# Shaping a minibinder for an Xre family protein

The target is a putative Xre family DNA-binding protein from bacteria, and the starting design is a 92-residue minibinder.

Target sequence: MDMRRLVGRNAARIRRQKGLTQEQLAERSGLSQQYISGLEQGRRNPTVVTLFELATALGVSHVDLVQPD

Starting design: SNLTDAEKRERVQKYIAKMAETAKADGDEEMQTFVKALGELVEVMAKRPGVNAIDALGFLLQLQHPKDAEPLVKFFKKHPGLKADLDALLAQ

Co-folded model of the target and the binder:
Amino acid sequence: MDMRRLVGRNAARIRRQKGLTQEQLAERSGLSQQYISGLEQGRRNPTVVTLFELATALGVSHVDLVQPD
Amino acid sequence: SNLTDAEKRERVQKYIAKMAETAKADGDEEMQTFVKALGELVEVMAKRPGVNAIDALGFLLQLQHPKDAEPLVKFFKKHPGLKADLDALLAQ
């Protein structure tokens, strides 16, 4: 399983659990909706900085985004 | 000649410790937080089958866009020896 798919699935799961749309997550994180969509589909390789921004916007720890599924 | 997974973990841990010491010496609290998170993420990712610590480090520091790496660019401009060490480590 590649890491991009793992991060994408975790981000999508947590976003839905928090009741956020991709647009709302984009607004909170300062990332574009297109970036969020691509990230959730496993098409993006987020850096540590991006993982921090996403975790903050989602109200979780950055390690939650890389947990094994 | 190839490193074991344990040897890869040790080299990555030493490199991350050097980054942390450098960020602390700079008084750079943002980079200290970044490096702590980097170490935690590497540890979790390297537990996956087929993923070693060098690959995890490369994934977390790989640039897709220049702006995603801006904090690292500033840090490595100040510490070009750390950038050279990183490039050598990722070539393993």

The site on the target is largely hydrophobic. Helices supply Met3, Arg4 and Val7, the run from Val48 to Phe52, and His62, Val63 and Val66. Loops add Met1, Asn45 to Thr47, Gln67 and Pro68. All structures and binding outcomes here are computed, and none is measured. Each variant is built on and compared with the current lead, initially the starting design.

## The binder's second and third helices and their loops

Do L41H and R48A together compromise binding?

Prediction: Yes, modelled binding is compromised. Binder helix 2 trades a leucine for a more polar histidine, and the following loop loses a long, charged arginine. Neither this variant nor the starting design can be placed reliably on the target, so contacts offer no explanation.

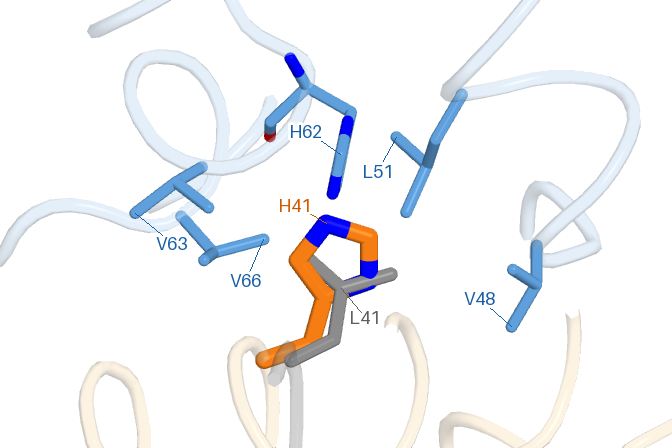
L41H with target Val48, Leu51, His62, Val63 and Val66, showing the old side chain in gray, the new one in orange and target residues in blue. In every panel, a dashed line is a polar contact in that particular model; some don't hold up in repeat predictions, and the text doesn't count them.

Is the Q62N and Q64L variant a stronger or weaker binder than the current lead?

Prediction: It is expected to be weaker. In the loop after binder helix 3, one glutamine becomes a shorter amide and another becomes hydrophobic. The binding arrangement stays uncertain, as does the cause.

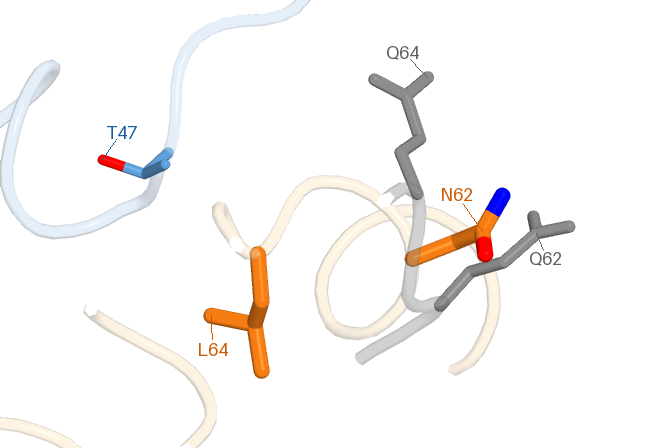
Q62N and Q64L near target Thr47, with the old binder laid onto the new pose.

How does predicted affinity change with A37K and L60R?

Prediction: It falls. Long, positive side chains replace nonpolar ones in binder helices 2 and 3. Charge may suit this oily site poorly, but there is no dependable model of the complex to check that against.

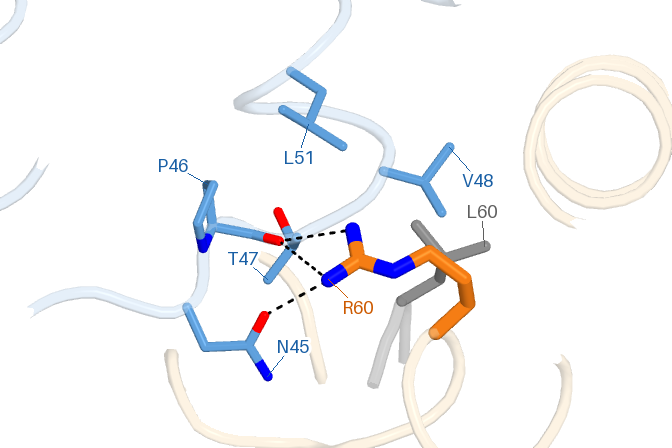
L60R with target Asn45, Pro46, Thr47, Val48 and Leu51.

Does combining M45L, L60Y and H65W harm binding?

Prediction: Yes, computed binding suffers. Binder helix 2 gains a branched side chain, while helix 3 and the next loop take on bulky aromatics. The variant finds no convincing position on the target, and no single substitution can be blamed.

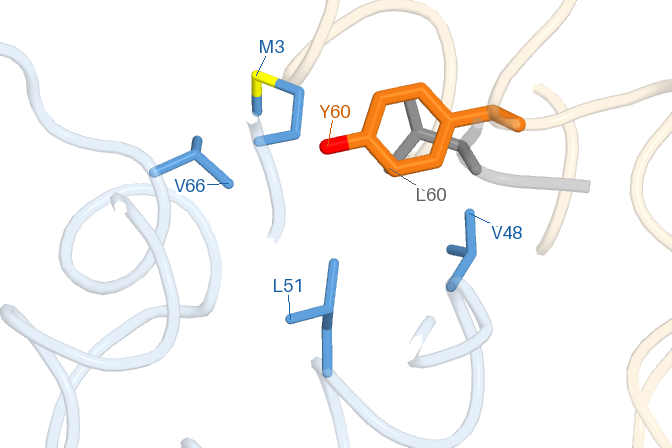
L60Y with target Met3, Val48, Leu51 and Val66.

Does Q64D make a stronger or weaker binder?

Prediction: Neither; its expected binding is about on par with the current lead's. The new aspartate in the binder's loop hydrogen-bonds to the backbone of target Asn45. That bond may only repay the cost of taking a charged group away from water, and the substitution is not kept.

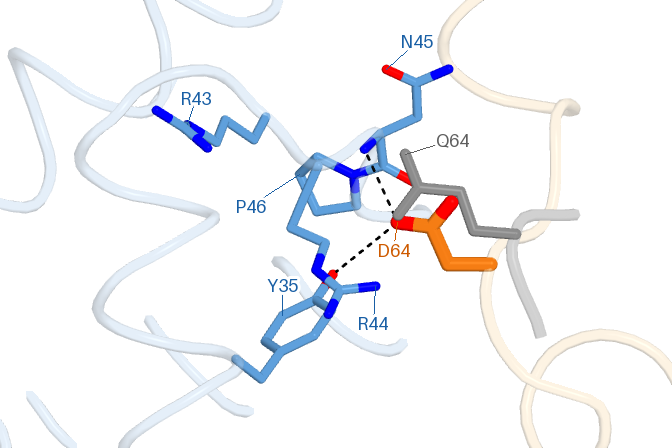
Q64D with target Tyr35, Arg43, Arg44, Asn45 and Pro46.

What happens to predicted affinity with R48I, L60V and Q64R?

Prediction: It drops, and the starting design remains the current lead. The binder swaps arginine for isoleucine in one loop, gains arginine in another and shortens a helix 3 side chain. With its placement still unresolved, contacts cannot account for the result.

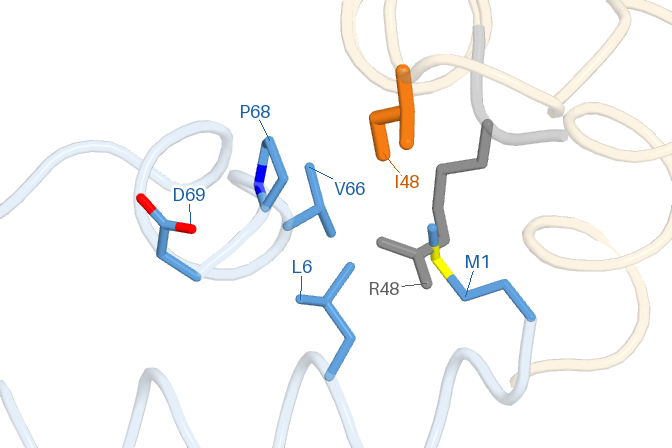
R48I with target Met1, Leu6, Val66, Pro68 and Asp69.

Does R48A alone compromise binding?

Prediction: It doesn't; it greatly strengthens modelled binding, and this variant becomes the current lead. The binder now has a defined position, with Ala48 in its loop resting against target Pro68. A methyl group plausibly fits beside the proline ring where a long, charged arginine does not.

This also isolates L41H, since the same alanine fares poorly in its company. Binder position 41 appears to prefer hydrophobic leucine to histidine.

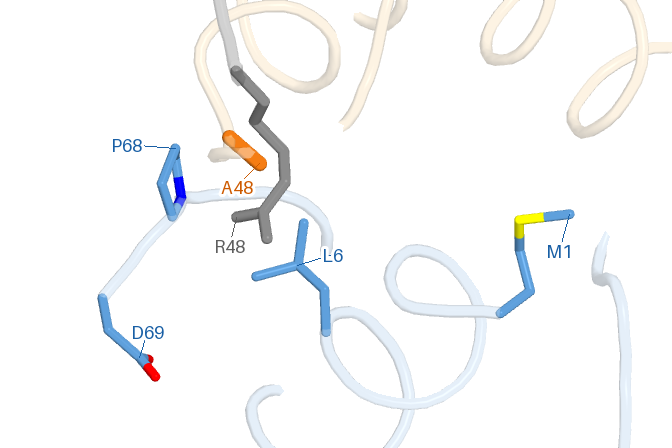
R48A with target Met1, Leu6, Pro68 and Asp69.

## The target's helical surface and chain ends

Is the E40M, M45K and F59W variant stronger or weaker than the current lead?

Prediction: It is computed to bind far more weakly and loses its defined placement. In the current lead, binder Glu40 hydrogen-bonds to target His62, and binder Met45 lies against target Met3 and Val66. Phe59, on binder helix 3, nestles among target Met3, Arg4, Val7, Asn45 and Pro46. Removing the hydrogen-bonding carboxylate, putting a charge in a nonpolar contact and enlarging the ring could each contribute.

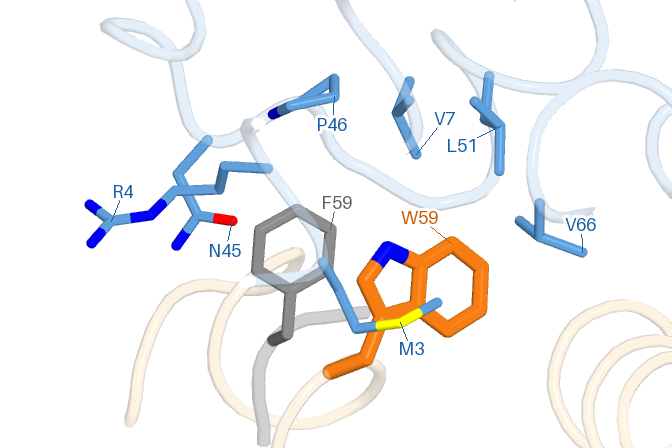
F59W with target Met3, Arg4, Val7, Asn45, Pro46, Leu51 and Val66.

How does predicted affinity respond to A37V and V44T?

Prediction: It rises, and both helix 2 substitutions join R48A in the current lead. Binder Ala37 reaches only target Phe52, whereas valine also meets target Val48 and His62. Binder Thr44 keeps target Val66 and Gln67 but loses target Val63, as does binder Leu41. Fuller packing by the new valine is a reasonable explanation, although neither substitution is tested alone.

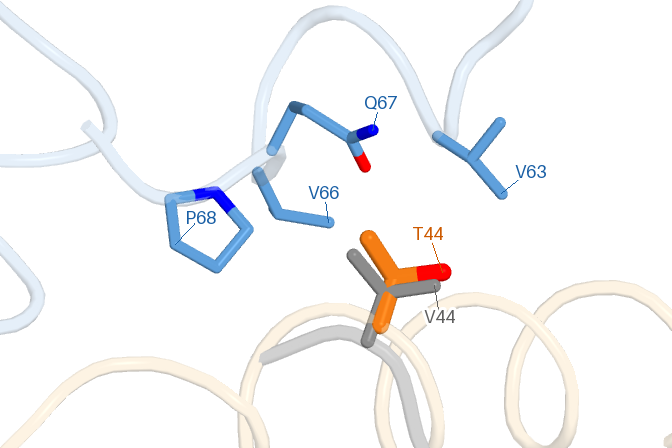
V44T with target Val63, Val66, Gln67 and Pro68.

Do V37L and K47N impair binding?

Prediction: Yes, modelled binding weakens, so both helix 2 substitutions are dropped. Binder Leu37 meets the same target residues as valine, and binder position 47 only grazes target Pro68 either way. Elsewhere, binder Leu60 gains target Val48 while binder Phe59 loses target Pro46. The longer leucine may nudge the helices out of their fit, but the contacts leave that open.

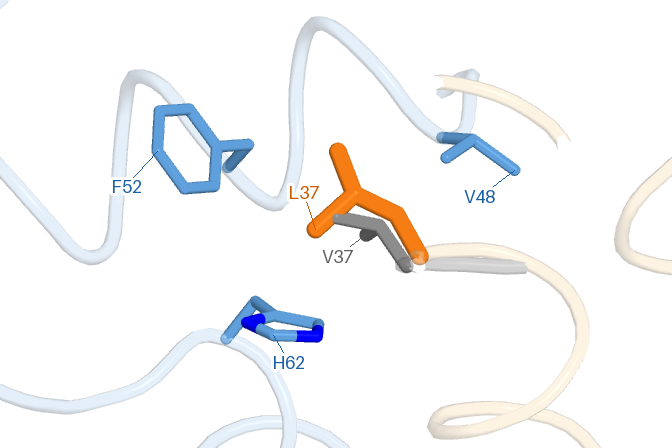
V37L with target Val48, Phe52 and His62.

Do A48D and D55G yield a stronger or weaker binder?

Prediction: A weaker one is expected, and the current lead stands. The contacts do not show why: binder position 48 still meets target Pro68, and binder position 55 still brushes target Met3. Aspartate may be costly beside a nonpolar ring, or flexible glycine may loosen binder helix 3.

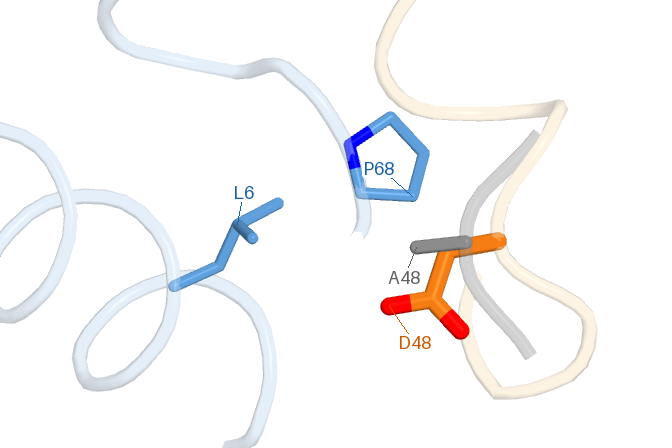
A48D with target Leu6 and Pro68.

## Around target Asn45, Val48 and Val49

What do F59V and Q62L do to predicted affinity?

Prediction: It falls sharply, and neither is kept. Of the broad surface covered by binder Phe59, valine reaches only target Met3. Binder Gln62 lies against and hydrogen-bonds to target Asn45, whereas leucine lacks the amide and merely skims target Asn45 and Thr47.

Binder Leu60 gains target Val48, but binder Phe34 loses target Val49 and binder Val51 loses target Met3. The missing ring and hydrogen bond are likely causes, though their shares cannot be separated.

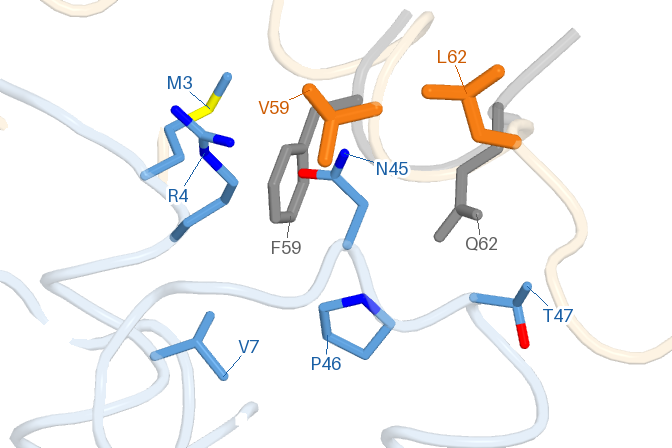
F59V and Q62L with target Met3, Arg4, Val7, Asn45, Pro46 and Thr47.

Does P71A compromise binding?

Prediction: No, computed binding is about the same, and the current lead keeps its proline. Neither residue at this position in binder helix 4 makes lasting contact with the target here, which probably explains the indifference.

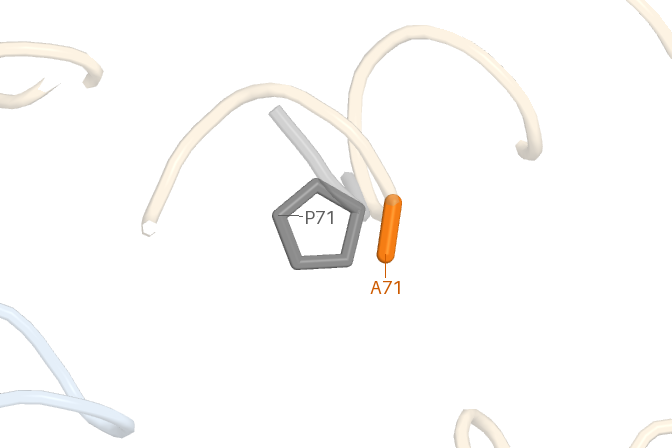
P71A, with no target residue close enough to be drawn.

Is the F34I, E40D and H65N variant a stronger or weaker binder?

Prediction: It is modelled as far stronger and becomes the current lead. On binder helix 2, Ile34 keeps phenylalanine's contacts with target Val48 and Val49. The shorter Asp40 on that helix retains the hydrogen bond to target His62 and now also presses against it. In the binder's loop, Asn65 lightly meets target Tyr35, where histidine has no consistent partner.

Contacts also appear between binder Thr33 and target Phe52, binder Leu60 and target Val48, and binder Pro71 and target Val49. Smaller side chains may let the surfaces settle closer, but the credit belongs to the substitutions as a group.

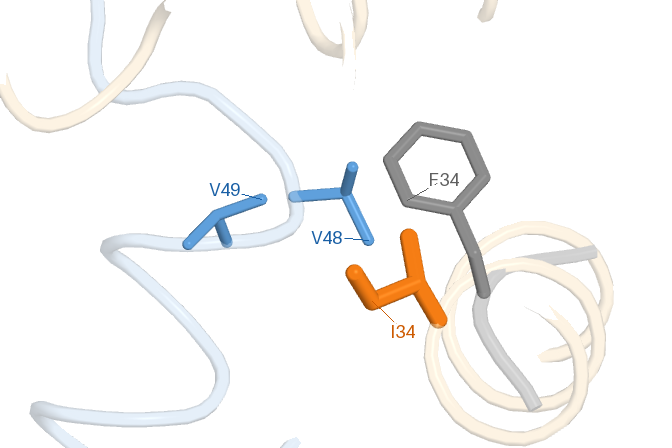
F34I with target Val48 and Val49.

Where does predicted affinity go with I34Q?

Prediction: It falls steeply, so isoleucine stays. Binder Gln34 keeps target Val49 but loses target Val48. Packing also disappears along helix 2, between binder Thr33 and target Phe52, binder Asp40 and target His62, and binder Leu41 and target Leu51. This lone substitution suggests that a polar amide suits the target's valines poorly, and that a hydrophobic residue here helps seat the whole helix.

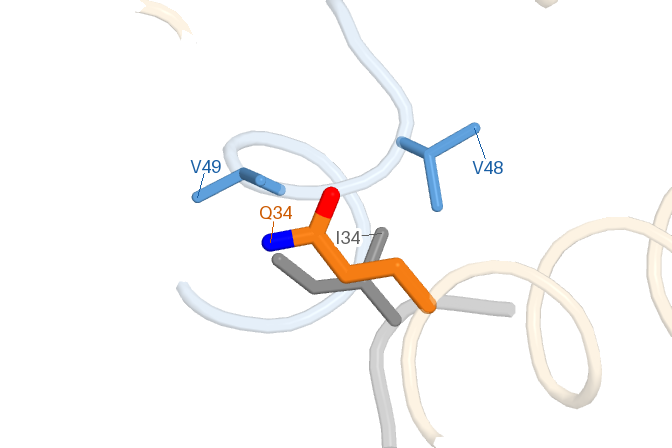
I34Q with target Val48 and Val49.

Do K47R, A48V and F59H together compromise binding?

Prediction: Yes, expected binding declines, and none is carried forward. Binder Arg47 gives up a faint contact with target Pro68, while binder Val48 keeps that proline and adds target Met1. Binder His59 still meets target Met3 and hydrogen-bonds to target Asn45, but loses target Arg4, Val7 and Pro46.

The backbone hydrogen bond between binder Pro49 and target Met1 also goes, along with binder Val51's contact with target Met3. A smaller, more polar ring and a displaced loop could both be responsible.

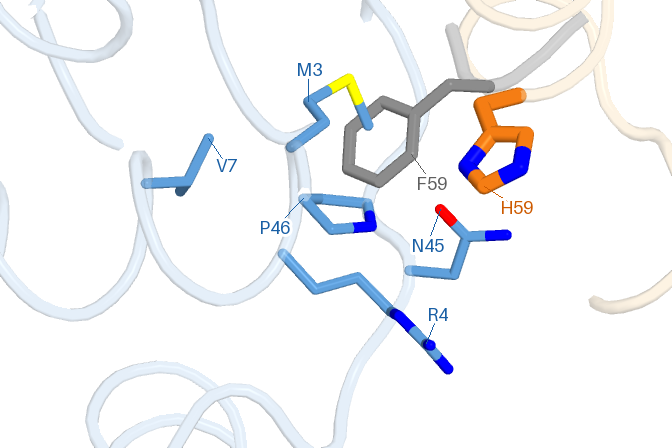
F59H with target Met3, Arg4, Val7, Asn45 and Pro46.

## The whole interface

The best design overall carries F34I, A37V, E40D, V44T, R48A and H65N. It is predicted to bind far better than the starting design, through a confidently modelled interface.

Final design: SNLTDAEKRERVQKYIAKMAETAKADGDEEMQTIVKVLGDLVETMAKAPGVNAIDALGFLLQLQNPKDAEPLVKFFKKHPGLKADLDALLAQ

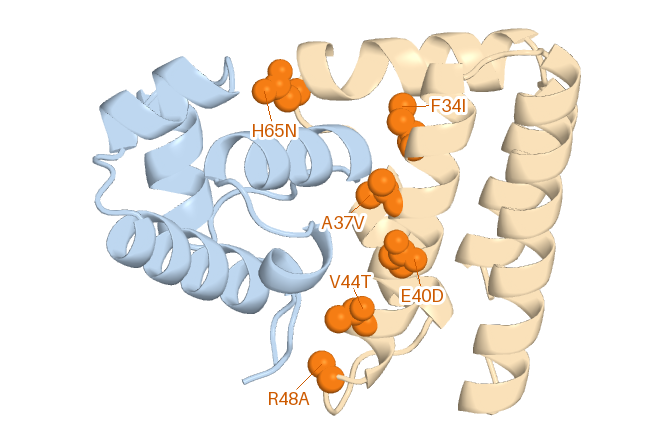
The final complex, with the target in pale blue, the binder in pale orange and side chains that differ from the start as orange spheres.

The predictions favor a hydrophobic face on binder helix 2. Its Ile34, Val37, Leu38, Leu41 and Met45 together cover target Met3, Val48, Val49, Leu51, Phe52, His62 and Val66. Binder Thr33 and Thr44 extend that face, and a short acidic side chain at binder position 40 hydrogen-bonds to target His62.

In the following binder loop, they favor a small alanine at position 48 against target Pro68, next to the backbone bond between binder Pro49 and target Met1. Further along, they favor binder Phe59 spanning target Met3, Arg4, Val7, Asn45 and Pro46, binder Leu60 against target Val48, and binder Gln62 offering an amide to target Asn45. On binder helix 4, Asp68 hydrogen-bonds to target Thr50, while that helix's Pro71 and Leu72 cover target Val49.

The clearest things to avoid in the binder, by these predictions, are glutamine at 34, histidine at 41 and arginine at 48. Every variant replacing binder Met45, Phe59, Leu60 or Gln62 also fares worse, though always with other substitutions present. Overall, the predictions favor compact nonpolar side chains against the target's valines, a phenylalanine beside its Met3 and Pro46, and polar partners for its Asn45 and His62.